The target is a bacterial carrier domain-containing protein.

Target sequence, whose residues appear without a prefix: MNKQHVIDDLYLIMKDDMQLPHMDQFHANARLNQDLYLDSVQFLQLLLNLELKKGYNIPDDALSGEAFVSVDSLAEFLLSLQQEAV

Starting antibody Fv, with heavy (H:) and light (L:) chains each numbered sequentially: VH: QVQLQQSGPRLVRPSQTLSLTCAISGDSVSSTSVIWSWIRQSPSRGLEWLGRTRYRGSWYNDYAVSVKSRITVNPDTSRNQFTLQLNSVTPEDTALYYCARVTYGGGRYFPMFDYWGQGTLVTVSS VL: QSALTQPASVSGSPGQSITISCTGTSSLRYAMSFVSWYQQHPDKAPKVLLYRVSKRASGVSSRFSGSKSGNTASLTISGLQAEDQADYHCSSVNLETVSVFGGGTKLTVL

Structure prediction before any mutation:
């Protein structure tokens, strides 16, 4: 698993499972809130779908940090969590 | 300073439509950084979120499942306000109704209801 | 049936510290990181105290603090004062209703 794999998983979940509008704006530097319109409910949905459908390990306490700005920064964070779980 | 001023009738008969208005000063209903919500409060159910509207290049609305078939929230940019319409009311809709603004603290994903209207007690009775 | 459970009432004496809990169901495990807290005096609208579990809203006294452990968020009021007597509500996000509130806790200052 590398960062591009995580970005691809984010795209598939957001497009296919969440059916978010404006997925033509999706790219690594896209801002999750300002460009892709994710709010707290949709961010929660994204995390749950990643866990349930893609098997990501996302500890409850990992969400106490700063909110994530972009697709790239979220993908990097998620990748780091998968490498530590092993 | 942001202020939310509510108006609307205090008595509505069963089967009619409850209609409330929230007038905004110190902010714009079309601000792309906030969300406008309706919440009600009753002794039996406490605070209950009803619905929201937001402008993000287009208007997006979300409604609580319990009222989704009966509720509409409409922004009005010309009057800088937003309205609640709740159709086919019953006595169980008797409550103190609030409008509120939602903003995000740092990080853009951690919402708070930071400004509230004064509340409108609506009684549904014949 | 609220997905967030609060005690119906708590009490304390001036100068003491008290804690109000807000417990989510197991389905809310991620949502508990989005908890906000509101103070409501009689006949007044709620006023935000905390968001993101522990961040104080602008102008809120440092006597109000928040924490989370597992599915339970906590509001702690230190140096209790008479004006702290009010109802306190927790809130979070929910996939079904967008937002959810706890049942509320009445704080009595003795």
């Amino acid at each position: 698993m590398n960062k591009q794999h995580v970005i691809d998983d984010l795209y598939l979940i957001m497009k296919d499972d969440m059916q978010l509008p404006h997925m033509d704006q999706f790219h690594a530097n896209a801002r999750l809130n300002q460009d892709l319109y994710l709010d707290s409910v949709q961010f929660l949905q994204l995390l749950l779908n990643l866990e349930l459908k893609k098997g990501y390990n996302i500890p409850d306490d990992a969400l106490s940090g700063e909110a994530f700005v972009s697709v790239d920064s979220l993908a990097e964070f998620l990748l780091s969590l998968q490498q530590e779980a092993v | 300073q942001v202020q939310l001023q509510q108006s609307g009738p205090r008595l509505v008969r069963p089967s009619q439509t409850l209609s409330l208005t929230c007038a905004i000063s110190g902010d714009s209903v079309s601000s792309t950084s906030v969300i406008w919500s309706w919440i009600r409060q009753s002794p039996s159910r406490g605070l209950e979120w009803l619905g929201r509207t937001r402008y993000r290049g287009s208007w997006y609305n979300d409604y609580a499942v319990s009222v989704k078939s009966r509720i509409t929230v409409n922004p009005d940019t010309s009057r800088n306000q937003f309205t609640l319409q709740l159709n086919s009311v019953t006595p169980e809709d008797t409550a103190l109704y609030y409008c509120a603004r939602v903003t995000y603290g740092g990080g853009r994903y951690f919402p708070m209801f930071d400004y509230w209207g004064q509340g409108t007690l609506v009684t549904v009775s014949s | 049936q609220s997905a967030l459970t609060q005690p119906a009432s708590v009490s304390g004496s001036p100068g003491q510290s008290i804690t109000i809990s807000c417990t989510g169901t197991s389905s809310l495990r991620y949502a508990m990181s989005f908890v906000s807290w509101y103070q409501q005096h009689p006949d007044k609208a709620p006023k935000v105290l905390l968001y993101r579990v522990s961040k104080r809203a602008s102008g809120v006294s440092s006597r109000f603090s928040g924490s989370k452990s597992g599915n339970t968020a906590s509001l702690t009021i230190s140096g209790l004062q008479a004006e702290d007597q009010a109802d306190y509500h927790c809130s979070s996000v929910n996939l079904e209703t967008v937002s959810v509130f706890g049942g509320g806790t009445k704080l009595t200052v003795l």

Every structure and every effect described here comes from computational prediction, and none has been measured.

Round 1 introduces H:R108T/H:Y109F/L:Y30R, and with these mutations included, the binder is predicted to outbind the starting design by a wide margin. In CDR-L1, L:Y30 lies against several target leucines and hydrogen-bonds to E51. L:R30 retains contact with L44, L63 and the I58 backbone while forming salt bridges to E51 and D60. Arginine's long stem and charged tip plausibly suit this greasy patch with an acidic rim. In CDR-H3, H:F109 gives up the tyrosine's hydrogen bonds but sits among L32, L38, F43 and F68, and H:T108 trades contact with Q34 for a bond to the F68 backbone. The mutations share the credit, and this variant becomes the parent sequence.

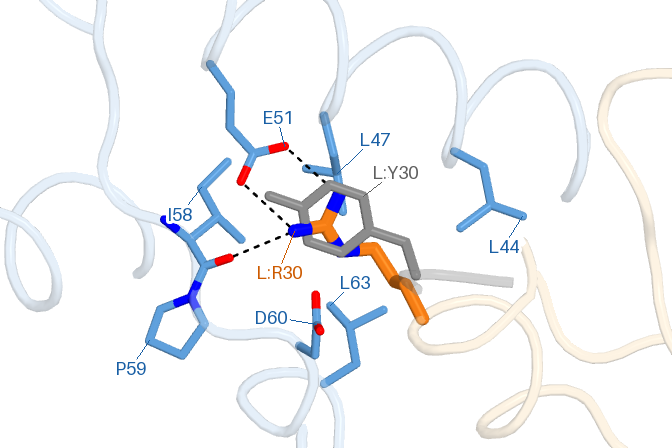
L:Y30R beside L44, E51, I58, D60 and L63, with the old side chain gray, the new one orange and target residues blue. The close-ups each come from a single predicted structure, whose polar contacts are dashed; only those that persist from model to model count as bonds in the text.

In round 2, the H:P111Y/L:L95Y variant is predicted to engage the target far less strongly than the parent sequence. H:Y111 presses on S40, which the proline only grazes, and L:Y95 in CDR-L3 exchanges L44 for L48 while keeping Q45. Elsewhere, H:T108 loses N33 and F68, and L:F34 loses L63. The larger rings may disturb the fit of their neighbours, and neither is kept.

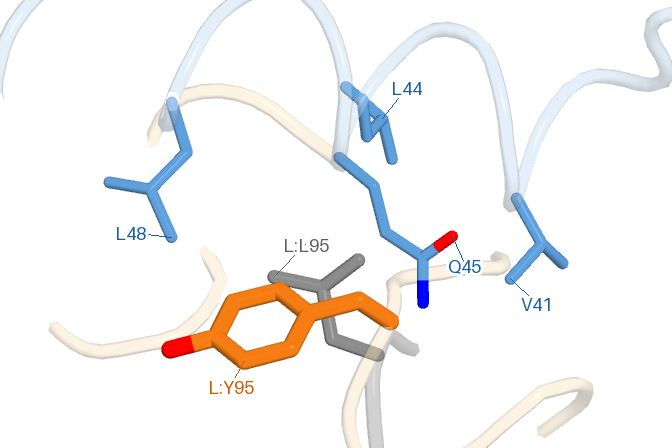
L:L95Y with target residues V41, L44, Q45 and L48.

Round 3 tests H:R54A/L:R30L/L:N94W, which is expected to perform worse against the target than the parent sequence. L:L30 reaches L48 and I58 but cannot make the arginine's salt bridges, and although L:R29 picks up E51, this apparently does not compensate. H:A54 and L:W94 lose marginal contacts with D39 and V41, respectively. The parent sequence stands.

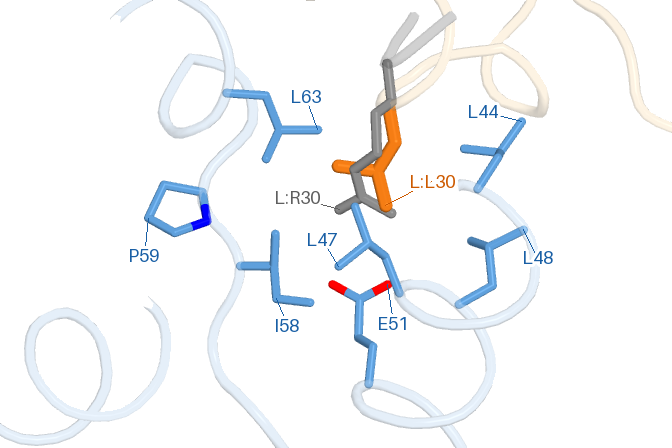
L:R30L among target residues L44, L47, L48, E51 and I58.

In round 4, the computed verdict on H:R54P/L:R29H/L:F34I is greatly reduced binding. L:H29 loses the salt bridge to D60, and H:P54 a faint contact with D39. Where the L:F34 ring covers S40, L44 and L63, isoleucine only brushes L44. The whole antibody also docks differently, so the loss is hard to assign to any one position. These mutations are dropped.

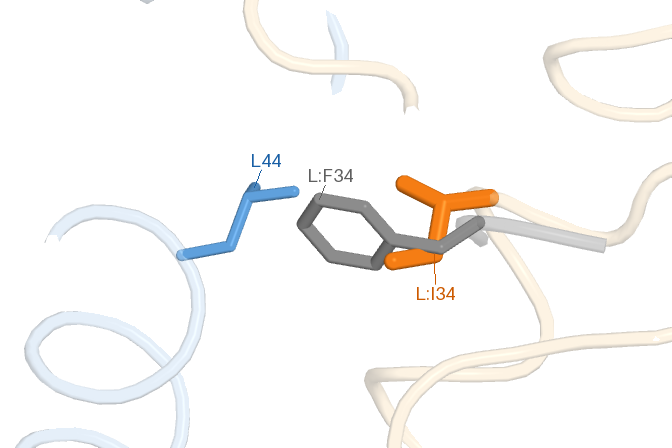
L:F34I near target L44, with the old binder laid onto the new pose.

For the H:R56F/H:F109D variant of round 5, the predicted strength of binding shrinks. H:D109 abandons the L32, L38, F43 and F68 cluster, as one might expect of a charge offered to a hydrophobic surface. In CDR-H2, H:F56 still rests on Y37, but the backbone hydrogen bond to H22 disappears. The binder shifts, and new bonds from H:R52 and H:R54 to Q42 seem insufficient to repay the losses. The parent sequence is unchanged.

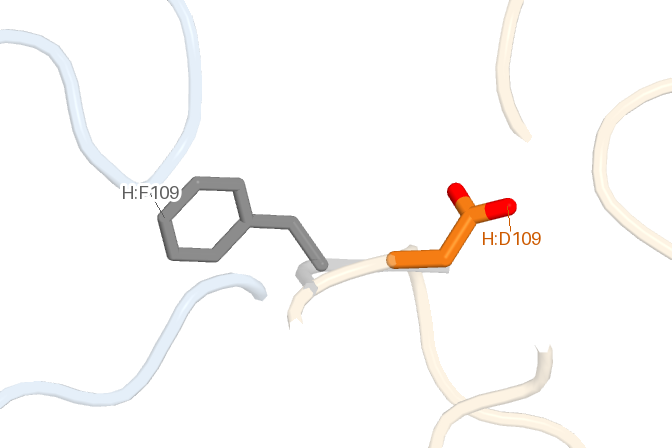
H:F109D, with the old binder laid onto the new pose and no target residue close enough to draw.

Round 6 brings L:R29E/L:F34I/L:R52Y, and with this set the binder is expected to fall far short of the parent sequence. L:E29 puts a negative charge beside D60, turning a salt bridge into a likely repulsion. L:I34 holds S40 and L44 but loses L63. In CDR-L2, L:Y52 replaces a bond to the E66 backbone with contacts at S64 and G65. The charge reversal is a reasonable suspect, though it is not tested alone, and the set is discarded.

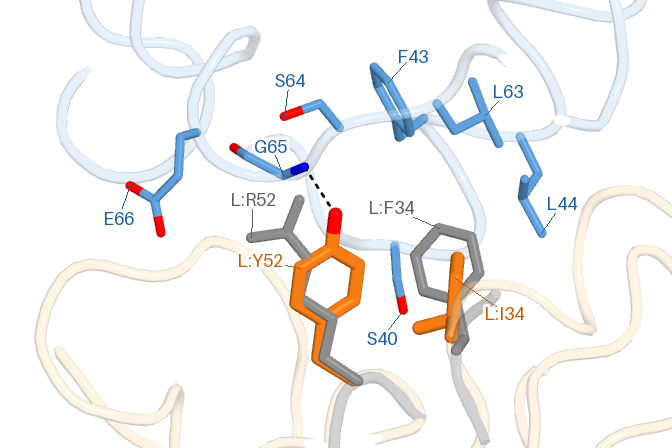
L:R52Y and L:F34I with target residues S40, L44 and L63 through E66.

In round 7, the H:R52N/H:Y104F/H:F109Y variant is modelled as engaging the target much more weakly than the parent sequence. The short, neutral H:N52 loses the salt bridge to D39. H:F104 settles against D39 but offers no countercharge, and H:Y109 keeps only L32 and F43 of the phenylalanine's partners. The binder shifts, drawing L:R30 off L44 and L63. Nothing carries forward.

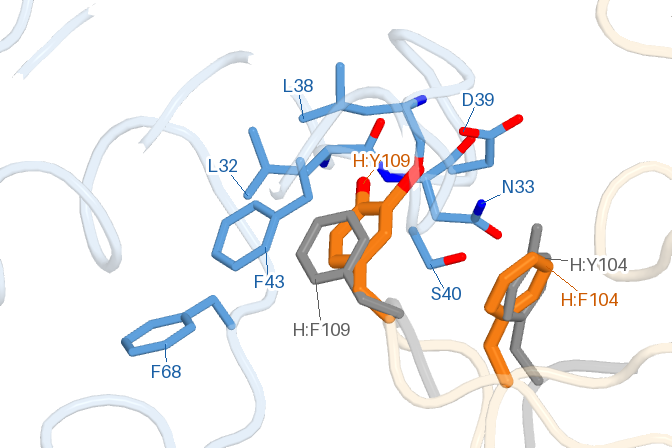
H:F109Y and H:Y104F near target residues L32, N33, L38, D39, F43 and F68.

Round 8 tests H:R52L/H:R54P, whose predicted performance against the target is far below that of the parent sequence. Both CDR-H2 arginines face D39, H:R52 through a salt bridge and H:R54 more loosely, and neither replacement keeps a stable contact. Together with round 7, this suggests that D39 needs a positive partner, although proline could also strain the loop. The arginines stay.

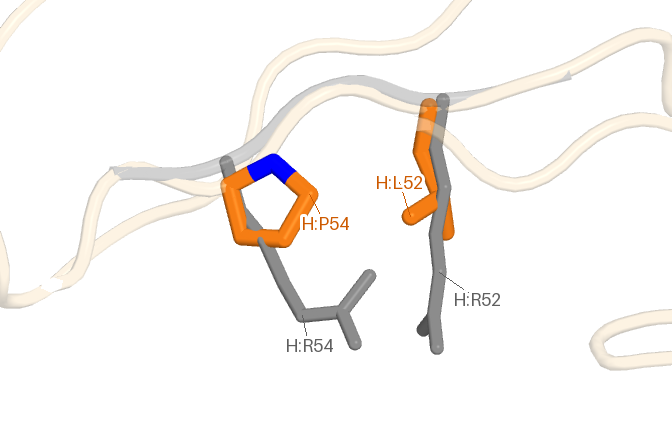
H:R52L and H:R54P, with the old binder laid onto the new pose and no target residue near enough to show.

In round 9, the predicted verdict on H:F109M/H:P111Q is improved binding. H:M109 keeps L32, L38, D39 and F43, exchanges F68 for N33, and adds a backbone hydrogen bond to S40. H:Q111 rests against S40 more fully than proline does, while H:T108 moves from N33 and F68 to A67. Flexible side chains may let CDR-H3 settle around S40 in a way the bulky H:Y111 of round 2 does not. This variant becomes the parent sequence.

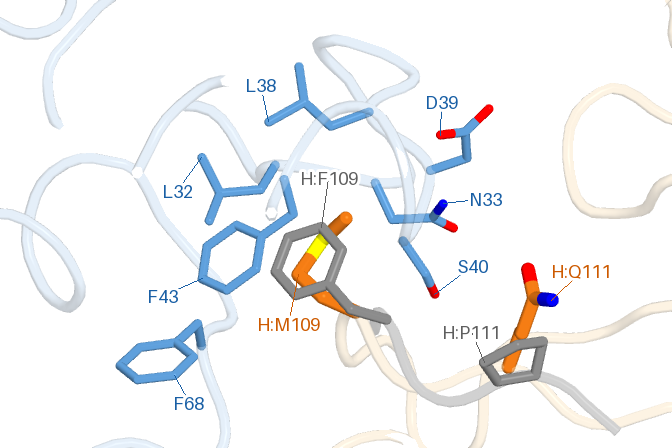
H:F109M and H:P111Q with target residues L32, N33, L38, S40, F43 and F68.

For the H:I35E/H:M109V variant of round 10, the computed strength of binding grows. H:V109 preserves the packing on L32 and F43 and the backbone bond to S40, but releases N33, L38 and D39. In CDR-H1, H:E35 brings a like charge near D39, which the isoleucine merely skims, and L:R29 loses its salt bridge to D60. These contacts do not explain the gain. Both mutations pass into the new parent sequence.

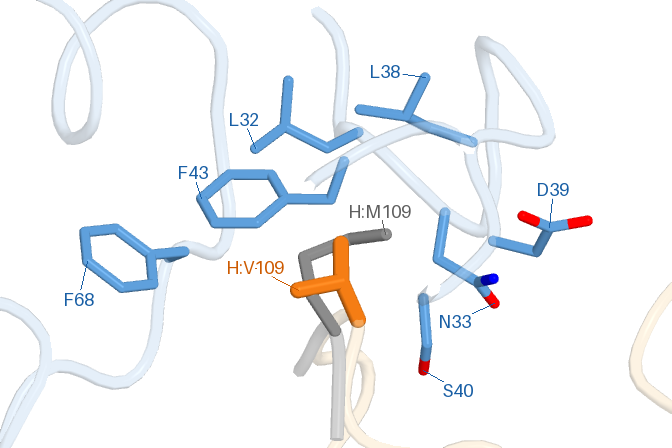
H:M109V among target residues L32, L38, S40, F43 and F68.

Round 11 introduces H:T32V/H:F110H/L:F34P, and a binder carrying them is predicted to underperform the parent sequence by a large margin. H:F110 lies on A67 and F68, whereas histidine makes only a bond to the E66 backbone. L:P34 scarcely reaches S40 and gives up F43 and L44, and H:V32 loses a slight touch on Y37. Lost aromatic packing is a likely cause, and the variant is set aside.

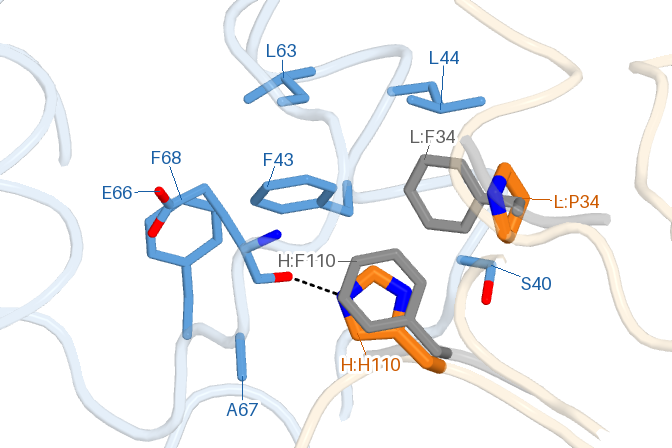
H:F110H and L:F34P with target residues S40, F43, L44, E66, A67 and F68.

In round 12, the H:Y60F/H:Y104K variant is expected to engage the target far less strongly than the parent sequence. H:K104 contacts N33 and D39 just as the tyrosine does, and H:F60 goes from grazing P21 and H22 to resting on P21. Nearby, H:F110 loses A67 and H:Q111 its backbone bond to S40. Such modest changes hardly account for the size of the drop, but they caution that a positive charge near D39 is no guarantee of a gain. Both tyrosines stay.

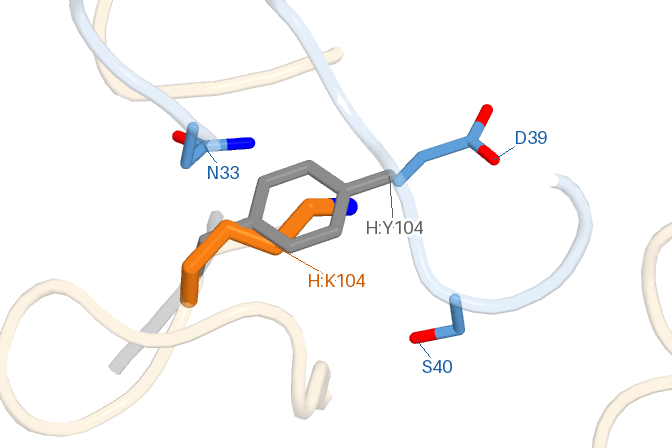
H:Y104K beside target residues N33, D39 and S40.

Round 13 tests H:T108Y/H:V109L, which is predicted to fare worse against the target than the parent sequence. Each larger side chain extends its reach: H:Y108 adds V69 to A67, and H:L109 adds N33 and L38 to L32 and F43. However, H:F110 comes off A67 and H:Q111 off S40. Local gains seem to come at the expense of the rest of the loop, and the pair is not retained.

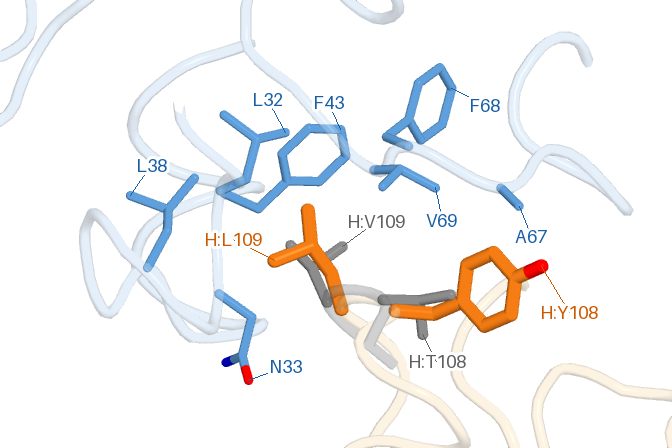
H:V109L and H:T108Y with target residues L32, N33, L38, F43, A67 and V69.

In round 14, the modelled verdict on L:F34Y/L:N94D is reduced binding. L:Y34 keeps S40 and L44 but loses F43, perhaps because its hydroxyl fits poorly on this nonpolar surface. L:D94, like the asparagine, only brushes V41, though its charge could matter against an acidic target. The parent sequence holds.

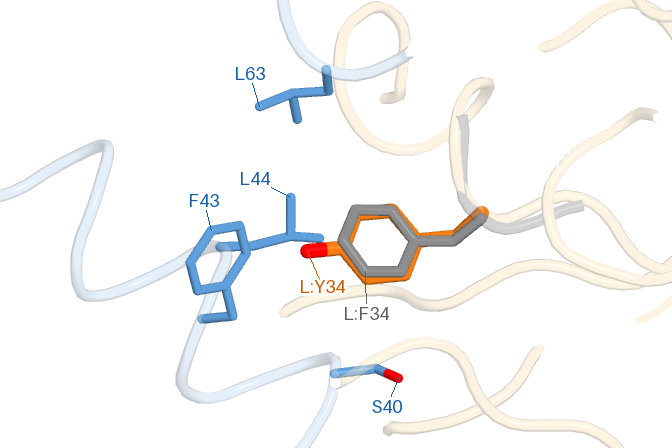
L:F34Y beside target residues S40, F43, L44 and L63.

For the H:F110H/L:R30L variant of round 15, the predicted strength of binding shrinks sharply. H:H110 leaves A67 and F68 without finding another partner. L:L30 touches L47 and I58 but forfeits the salt bridges to E51 and D60. The binder shifts, and H:R56 loses H22 and Y37. Each mutation also appears in an earlier losing set, which suggests that the residues they replace are useful. Neither is adopted.

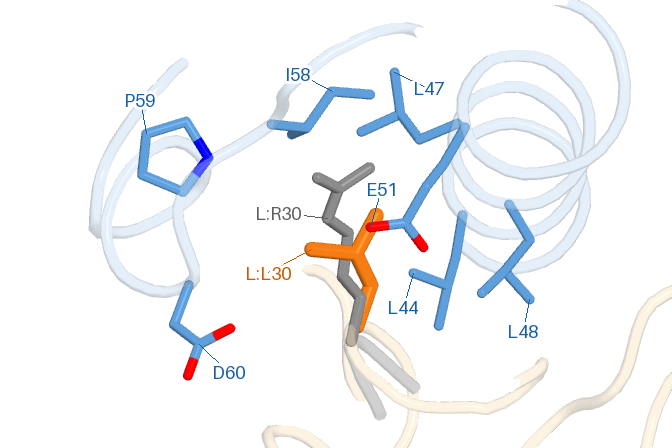
L:R30L near target residues L47, E51, I58 and D60, with the old binder laid onto the new pose.

Round 16 brings H:G107N/L:R52K/L:V93S, and with these included the binder is expected to underperform the parent sequence. H:N107 and L:K52 turn glancing contacts into hydrogen bonds, to Q34 and the E66 backbone respectively. L:S93, however, only skims S40, V41 and L44, where valine sits snugly. The added polar bonds may not make up for the lost hydrophobic packing, and the parent sequence remains.

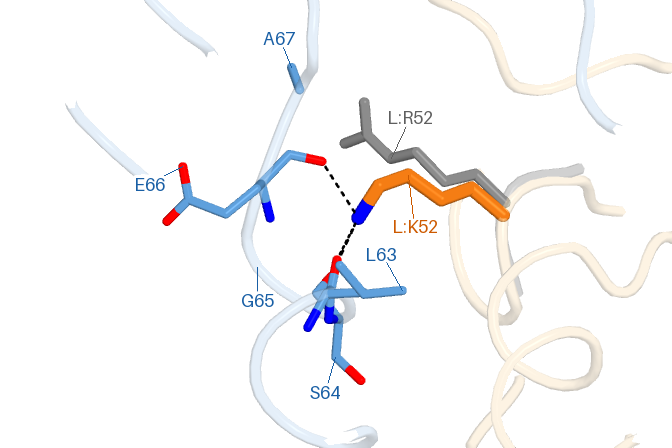
L:R52K alongside target residues L63 through A67.

The best design overall is the round 10 variant, which carries H:I35E/H:R108T/H:Y109V/H:P111Q/L:Y30R and is predicted to bind far better than the start, with a confidently modelled interface.

Final sequence: VH: QVQLQQSGPRLVRPSQTLSLTCAISGDSVSSTSVEWSWIRQSPSRGLEWLGRTRYRGSWYNDYAVSVKSRITVNPDTSRNQFTLQLNSVTPEDTALYYCARVTYGGGTVFQMFDYWGQGTLVTVSS VL: QSALTQPASVSGSPGQSITISCTGTSSLRRAMSFVSWYQQHPDKAPKVLLYRVSKRASGVSSRFSGSKSGNTASLTISGLQAEDQADYHCSSVNLETVSVFGGGTKLTVL

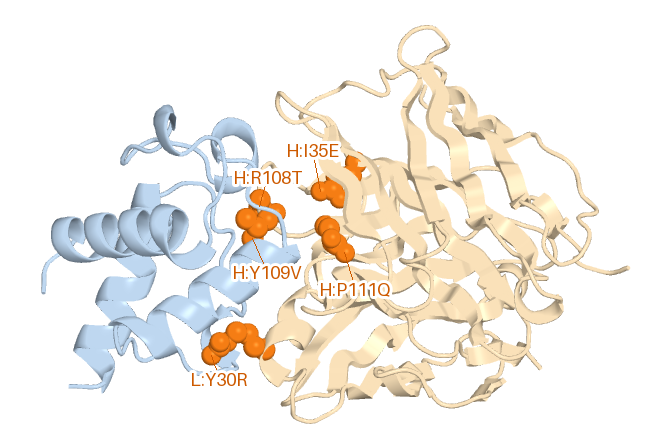
The whole final complex, with the target pale blue, the binder pale orange and side chains that differ from the start as orange spheres.

Because every round changes several residues, the preferences at single positions are inferences. The predictions favor arginines matched to particular target acids: L:R30 between E51 and D60, H:R52 and H:R54 at D39, and L:R29 near D60. Across the hydrophobic face around V41, F43 and L44, they favor phenylalanine at L:34 and aliphatic side chains at L:93 and L:95. In CDR-H3, they favor a nonpolar residue at H:109 against L32 and F43, valine in the best design, supported by H:F110 on A67 and F68, H:Q111 on S40, a small H:T108, and H:Y104 beside N33 and D39. H:E35 belongs to the best design, but its own contribution is unclear.

The predictions disfavor removing those arginines, placing an acid at L:29 or H:109, replacing the phenylalanines at L:34 and H:110, and putting large rings at H:108, H:111 or L:95. A side chain that gains contacts of its own can still accompany weaker predicted binding when its neighbours lose theirs.